# Nanobody mutations at a helical site on a STAS domain

A single tyrosine is the only aromatic residue in the helical site examined here, on a STAS domain-containing protein from Magnetospirillum. Aliphatic, small polar and charged residues, the last mostly acidic, make up the rest. All structures and binding effects below were predicted by a model, and experiments might show otherwise.

Target sequence: MQYKVQNDGNIALVVLEGQLDFSANDTFEKLLDTLKSSKPAKLVFDLSGLTTIDSVGLGLLYIASEDLQGVPVVLRNPQGYVARLLDLTDASKMFQIERM

Starting nanobody: QVQLVESGGGSAQPGGSLRLSCAVSGSILFVINLGWFRQAPGKQRELVARISVMDGETNYADSVKGRFTISRDNGWNTVYLQSNSLKPEDSAVYYCNVEAWVRGRRSEQDYWGQGTQVTVSS

Residues are numbered sequentially along each chain, without an antibody numbering scheme. Every mutation was in the nanobody, and each mutant was built from and compared with the incumbent, the best design up to that point. The starting nanobody could not be placed reliably on the target.

## Phe30Met/Val102Leu/Arg106Pro

Phe30Met in CDR1, with Val102Leu and Arg106Pro in CDR3, was predicted to impair binding. The mutant lost an aromatic ring and a positive charge, but neither it nor the incumbent had a dependable pose, so contacts could not explain the result. It was discarded.

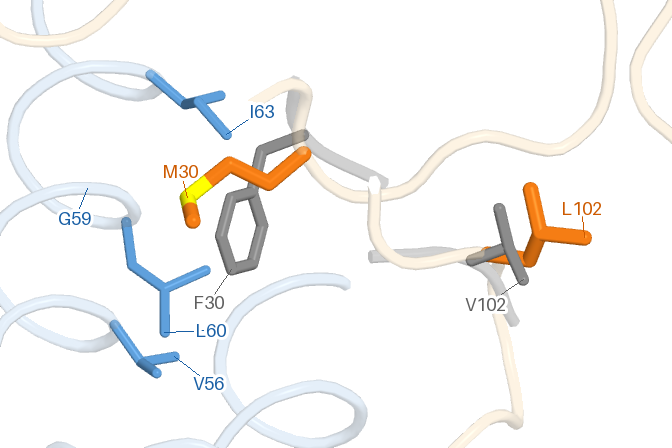
Phe30Met and Val102Leu near target Val56, Gly59, Leu60 and Ile63, with the old binder laid onto the new pose, old side chains gray, new ones orange and target residues blue. Each close-up shows one of several predicted models, with close polar atoms joined by dashes; a bond that most other predictions lack is treated as absent in the text.

## Met54Ile

Met54Ile in CDR2 left predicted binding essentially unchanged. A branched hydrophobic side chain replaced a flexible one, the placement remained uncertain, and the incumbent stayed.

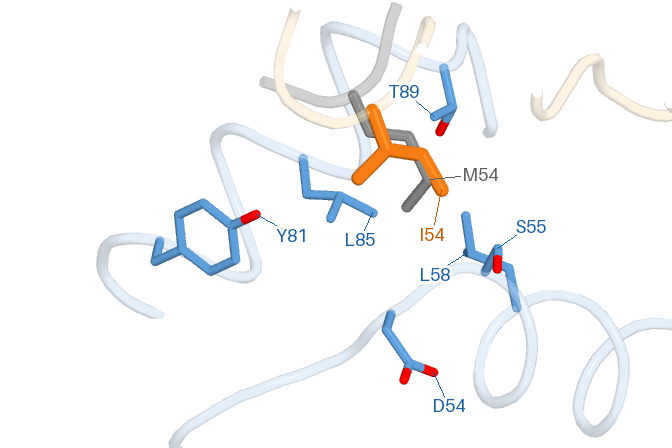
Met54Ile near target Ser55, Leu58, Leu85 and Thr89.

## Thr58Ile

Thr58Ile in CDR2 was predicted to boost binding greatly, and this mutant became the incumbent. The nanobody now had a credible pose, yet its Ile58 made no persistent contact with the target. The effect may have been indirect, perhaps through the shape of the loop.

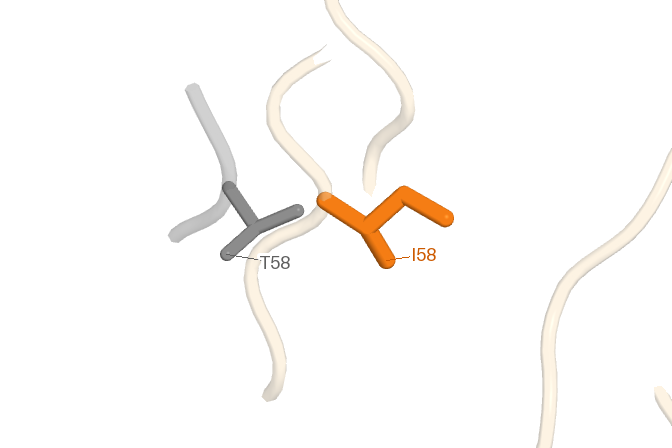
Thr58Ile, with no target residue close enough to be drawn.

## Met54Phe

Met54Phe was computed to be favorable and was kept. The methionine had lain against target Ser55, Leu85 and Thr89. Phenylalanine retained these neighbors, added target Asp54 and made a backbone hydrogen bond to target Tyr81. Elsewhere, binder Leu29 reached target Met94 and binder Val53 reached target Leu88, while binder Phe30 left target Tyr62. A broad, rigid ring probably covered this partly nonpolar patch better than a slender chain.

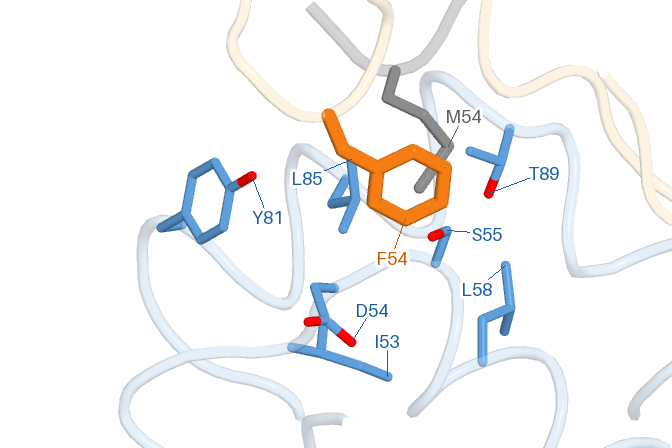
Met54Phe among target Asp54, Ser55, Tyr81, Leu85 and Thr89.

## Glu108Pro

Glu108Pro in CDR3 was inferior by the score and was not adopted. Neither side chain touched the target consistently, and the only new contact joined binder Trp101 to target Tyr62. Proline restricts the backbone, but the contacts did not account for the decline.

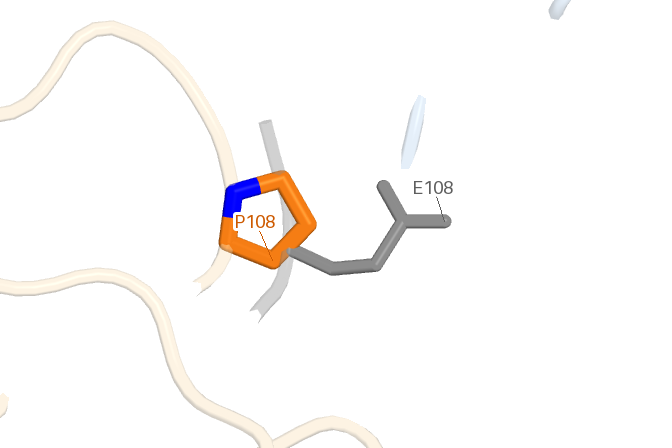
Glu108Pro, with no target residue within drawing range.

## Trp101Phe/Ser107Arg/Glu108Pro

The CDR3 combination Trp101Phe/Ser107Arg/Glu108Pro was predicted to stabilize the complex and became the incumbent. The pose shifted. Whereas the tryptophan had touched target Gly59 and Ile63, phenylalanine also reached Val56 and Leu60. The serine had made no lasting contact, but arginine lay against target Asn25 and formed salt bridges with Asp26 and Glu29. The proline only grazed the target.

In CDR1, Leu29 moved from target Met94 to Ile63 and Glu66, and Phe30 moved from target Ser55 to Tyr62. Wider nonpolar packing and complementary charges were both plausible causes of the gain, though no single mutation could be credited. Glu108Pro, unfavorable alone, was carried forward with the others.

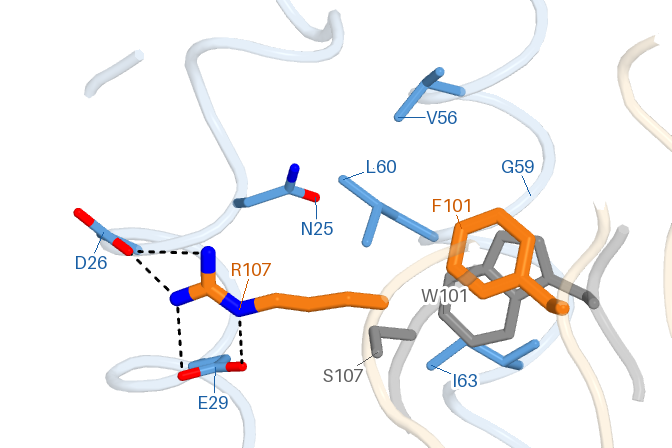
Trp101Phe and Ser107Arg near target Asp26, Glu29, Val56, Gly59, Leu60 and Ile63, with the old binder laid onto the new pose.

## Phe30Leu/Phe101Leu/Arg103Gln

Phe30Leu/Phe101Leu/Arg103Gln was predicted to diminish binding sharply and was rejected. In the incumbent, Phe30 covered target Leu58, Gly59, Tyr62 and Met94, Phe101 covered target Val56, Gly59, Leu60 and Ile63, and Arg103 formed a salt bridge with target Glu66. Without both rings and this charge, no reliable pose remained. Glycine leaves an open spot on a helix where a flat ring can lie close, which may explain why both phenylalanines met at target Gly59.

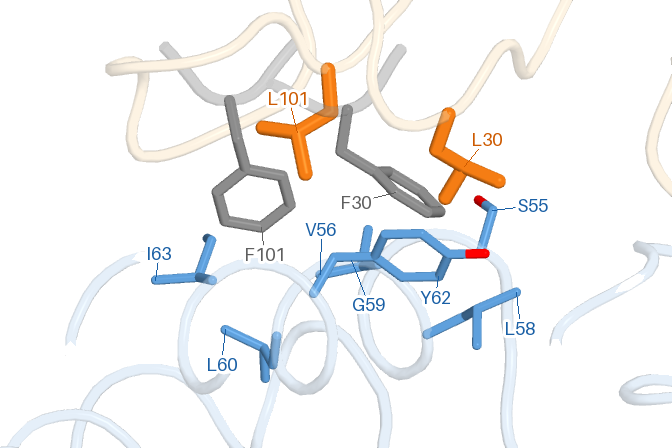
Phe30Leu and Phe101Leu near target Val56, Leu58, Gly59, Leu60, Tyr62 and Ile63.

## Phe54Met/Phe101Trp/Arg107Ala

Phe54Met/Phe101Trp/Arg107Ala was computed to be strongly unfavorable, and the incumbent stood. The pose shifted, with the methionine touching target Leu85 where the ring had touched Leu58. Tryptophan lost target Val56 and Leu60 despite its greater size, and alanine could not maintain the salt bridges to target Asp26 and Glu29. Binder Ile32 also left target Val56. These losses came together, so their separate costs were unknown.

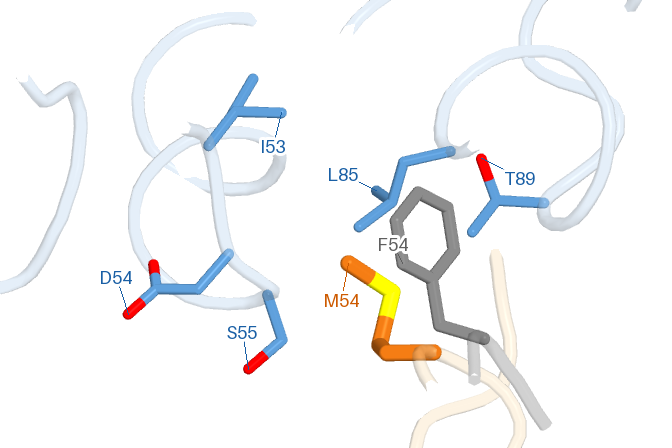
Phe54Met near target Ser55, Leu85 and Thr89, with the old binder laid onto the new pose.

## Leu29Ile/Arg106Phe/Pro108Arg

Leu29Ile/Arg106Phe/Pro108Arg proved far inferior by the score and was dropped. The mutant had no trustworthy pose. In the incumbent, Leu29 rested on target Tyr62, Ile63 and Glu66, and Pro108 was peripheral. Binder Arg106 lay along target Glu29, Leu32 and Asp67 and formed salt bridges with Asp33 and Asp67, despite the like charge of target Lys36 nearby. Phenylalanine cannot pair with carboxylates, making that mutation a likely but unproven contributor.

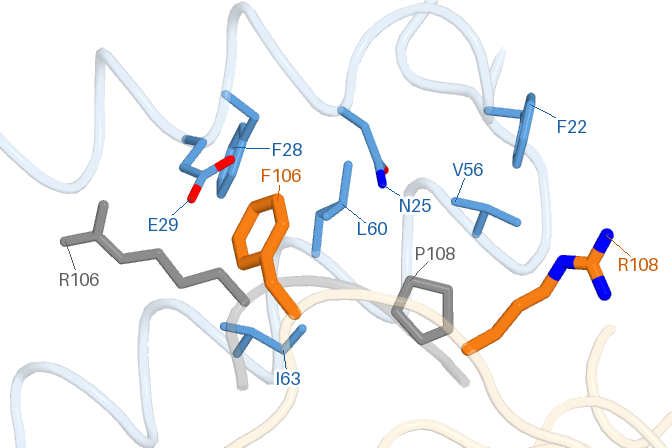
Arg106Phe and Pro108Arg near target Phe22, Asn25, Glu29, Val56 and Ile63.

## Arg103Lys

Arg103Lys in CDR3 was about neutral for predicted binding, so arginine was retained. Lysine kept the positive charge but lost both the packing and the salt bridge with target Glu66. That particular ion pair therefore seemed to contribute little.

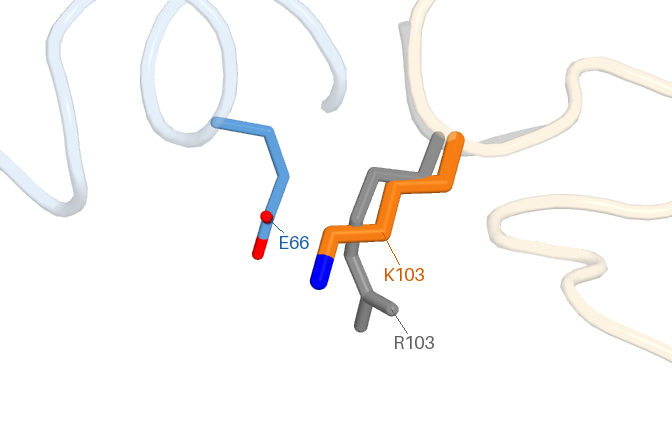
Arg103Lys near target Glu66.

## Asp55Leu

Asp55Leu in CDR2 was predicted to improve binding and was adopted. The aspartate had only brushed target Thr89, whereas leucine settled against target Leu85. A carboxylate is costly to shield from water without a partner, so a hydrocarbon side chain probably suited this nonpolar neighbor better.

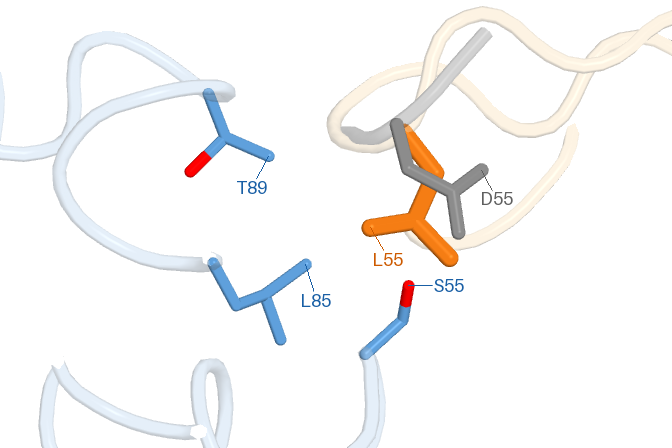
Asp55Leu near target Ser55, Leu85 and Thr89.

## Ser52Asp/Glu57Ile/Gln109Tyr

Ser52Asp/Glu57Ile/Gln109Tyr was superior by the score and became the incumbent. In CDR2, Ser52 had scarcely reached target Ser55, but aspartate, a good acceptor, formed a hydrogen bond with it. Binder positions 57 in CDR2 and 109 in CDR3 had no stable target contact before or after. The hydrogen bond was the visible change, although the other two mutations could have helped indirectly.

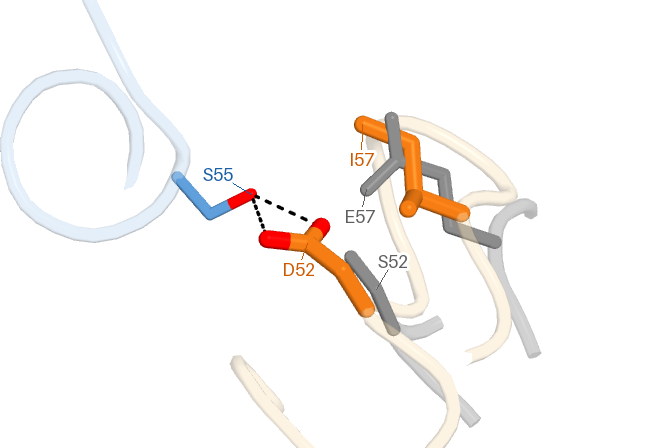
Ser52Asp and Glu57Ile, shown with target Ser55.

## Ile32Thr/Phe54Tyr/Phe101Val

Ile32Thr/Phe54Tyr/Phe101Val was predicted to destabilize the complex severely and was discarded. In CDR1, threonine kept the isoleucine's contacts with target Ser55 and Val56. Tyrosine stayed on target Leu58 but traded Thr89 and Ala91 for Met94 and Ser55, with a backbone hydrogen bond to the latter. Valine retained only target Ile63 from the patch that Phe101 had covered. Binder Asp52 also came near the like-charged target Asp54. The lost packing at position 101 was a plausible cause, entangled with the other changes.

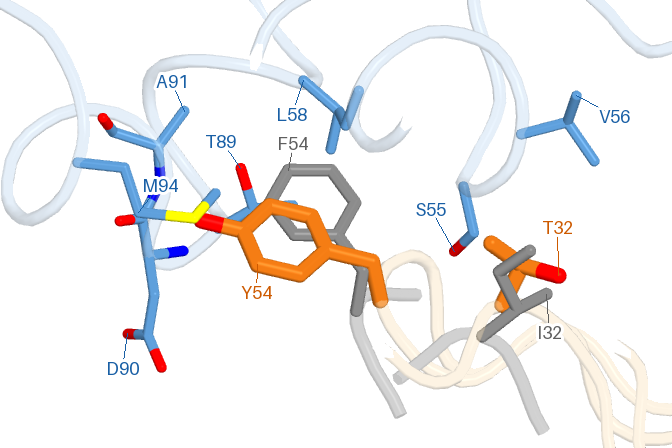
Phe54Tyr and Ile32Thr near target Ser55, Val56, Leu58, Thr89, Ala91 and Met94.

## Phe101Leu

Phe101Leu alone was predicted to impair binding greatly, and phenylalanine stayed. Leucine touched target Ile63 but lost Val56, Gly59 and Leu60. The changes spread, as binder Phe30, Arg103 and Arg106 lost their packing on target Tyr62, Glu66 and Asp67, respectively. Hydrophobicity was evidently not enough: the ring seemed both to span the patch and to hold the surrounding loops in place.

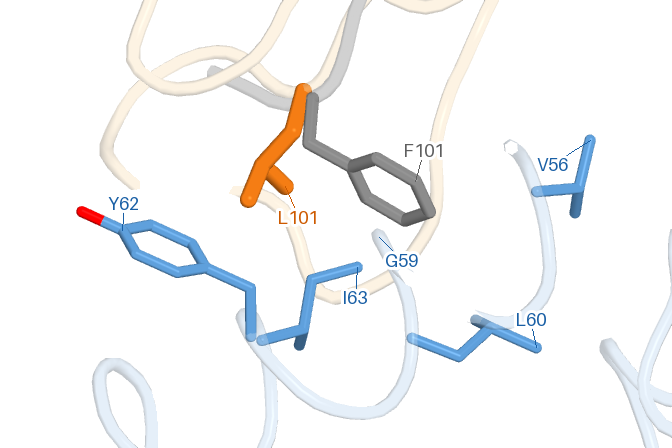
Phe101Leu near target Val56, Gly59, Leu60, Tyr62 and Ile63.

## Leu29Ile/Arg107Glu/Pro108Ile

Leu29Ile/Arg107Glu/Pro108Ile was computed to be highly unfavorable and was not kept. Binder Ile29 held target Glu66 but lost Ile63. The charge reversal at position 107 removed the salt bridges to target Asp26 and Glu29 and placed a carboxylate near Glu29, while binder Phe101 slipped off target Val56. New packing of binder Ile108 on target Phe22 and Val56 did not compensate. Repulsion at the acidic patch probably contributed, though it was not tested alone.

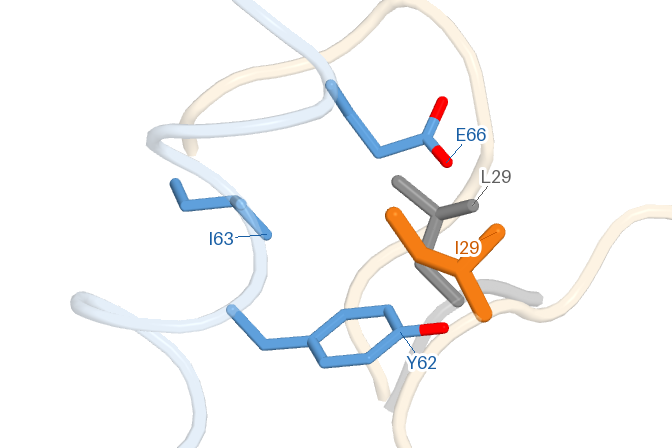
Leu29Ile near target Tyr62, Ile63 and Glu66.

## Phe101Gly

With Phe101Gly, predicted binding was greatly diminished, and the incumbent remained. Removing the side chain abolished this position's contacts with the target. Binder Phe30 and Pro108 picked up target Ile63, but Phe30 gave up target Leu58 and Met94. As with leucine, the result suggested that nothing nearby could stand in for the ring.

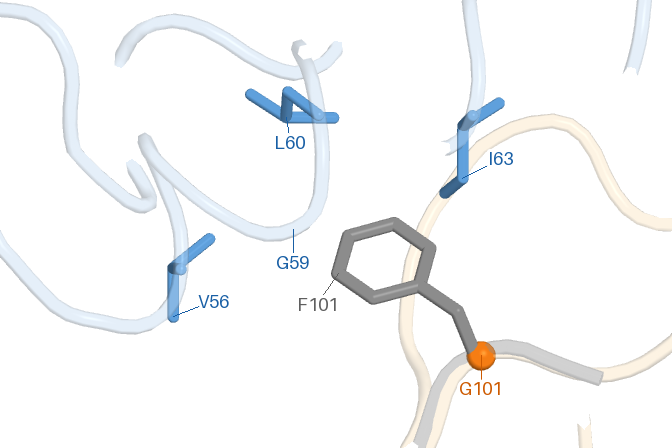
Phe101Gly near target Val56, Gly59, Leu60 and Ile63.

## Phe30Leu

Phe30Leu was inferior by the score and was rejected. Leucine still touched target Gly59 and Tyr62 but no longer reached Leu58 or Met94, and binder Phe54 came away from target Thr89 and Ala91. The larger ring apparently bridged the two target helices and supported CDR2. The penalty was clear, though milder than for the same substitution at position 101.

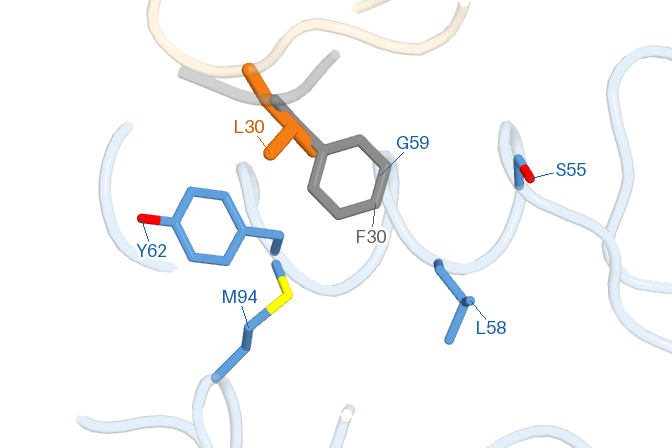
Phe30Leu near target Leu58, Gly59, Tyr62 and Met94.

## Leu29His

Leu29His made no appreciable difference to predicted binding, and leucine was retained. Histidine kept the contacts with target Ile63 and Glu66 and added Tyr62. Binder Gly104 gained a backbone hydrogen bond to target Glu66, while binder Phe101 lost target Val56. These changes may have offset each other, and the position appeared to tolerate a more polar side chain.

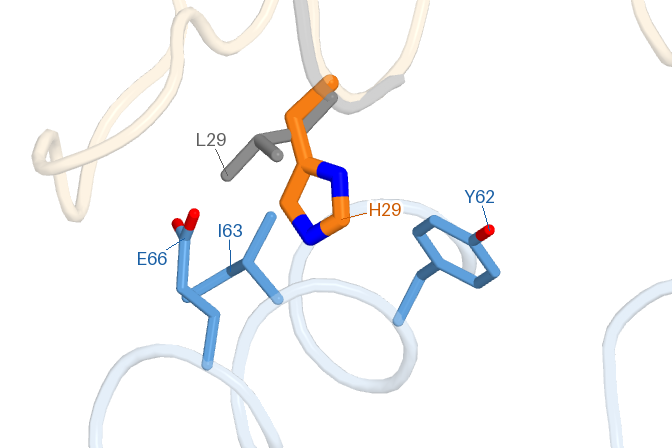
Leu29His near target Tyr62, Ile63 and Glu66.

## The resulting design

The best design carried Ser52Asp/Met54Phe/Asp55Leu/Glu57Ile/Thr58Ile/Trp101Phe/Ser107Arg/Glu108Pro/Gln109Tyr. It was far superior to the starting nanobody by the score, and its interface was predicted with confidence.

Final nanobody: QVQLVESGGGSAQPGGSLRLSCAVSGSILFVINLGWFRQAPGKQRELVARIDVFLGIINYADSVKGRFTISRDNGWNTVYLQSNSLKPEDSAVYYCNVEAFVRGRRRPYDYWGQGTQVTVSS

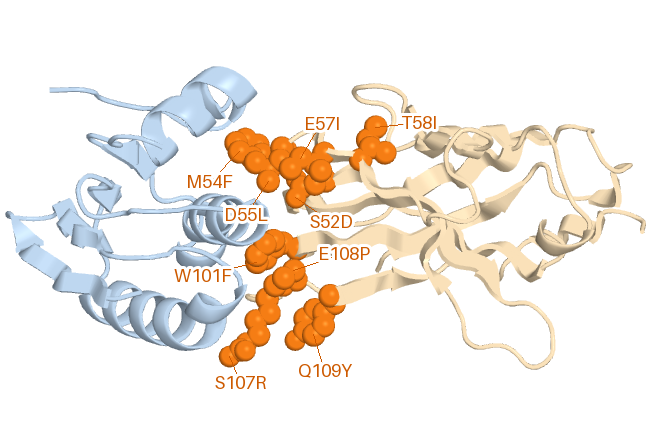
The whole final complex, with the target pale blue, the binder pale orange and side chains that differ from the start as orange spheres.

## What the target wants from a binder

The predictions favored two phenylalanines flanking target Gly59. Binder Phe101 covered target Val56, Leu60 and Ile63, and Phe30 covered target Leu58, Tyr62 and Met94. Single mutants supported both, especially Phe101. They also supported phenylalanine over methionine at binder position 54, finally against target Leu58, Thr89 and Ala91, and leucine over aspartate at position 55, against target Leu85. Binder Ile58 was strongly favored without a steady contact to explain it.

Around this core, the models favored positive charge, with binder Arg106 facing target Asp33 and Asp67 and Arg107 facing target Asp26 and Glu29. They also placed a hydrogen-bond acceptor, binder Asp52, beside target Ser55, and binder Ile32 against target Val56. These four positions were changed only in combinations, so the evidence for them was weaker. Binder positions 29 and 103 tolerated histidine and lysine, respectively.

The predictions argued against smaller, nonaromatic side chains at binder positions 30 and 101 and a carboxylate beside target Leu85. More tentatively, they argued against removing or reversing the positive charges that faced the target's acidic patch.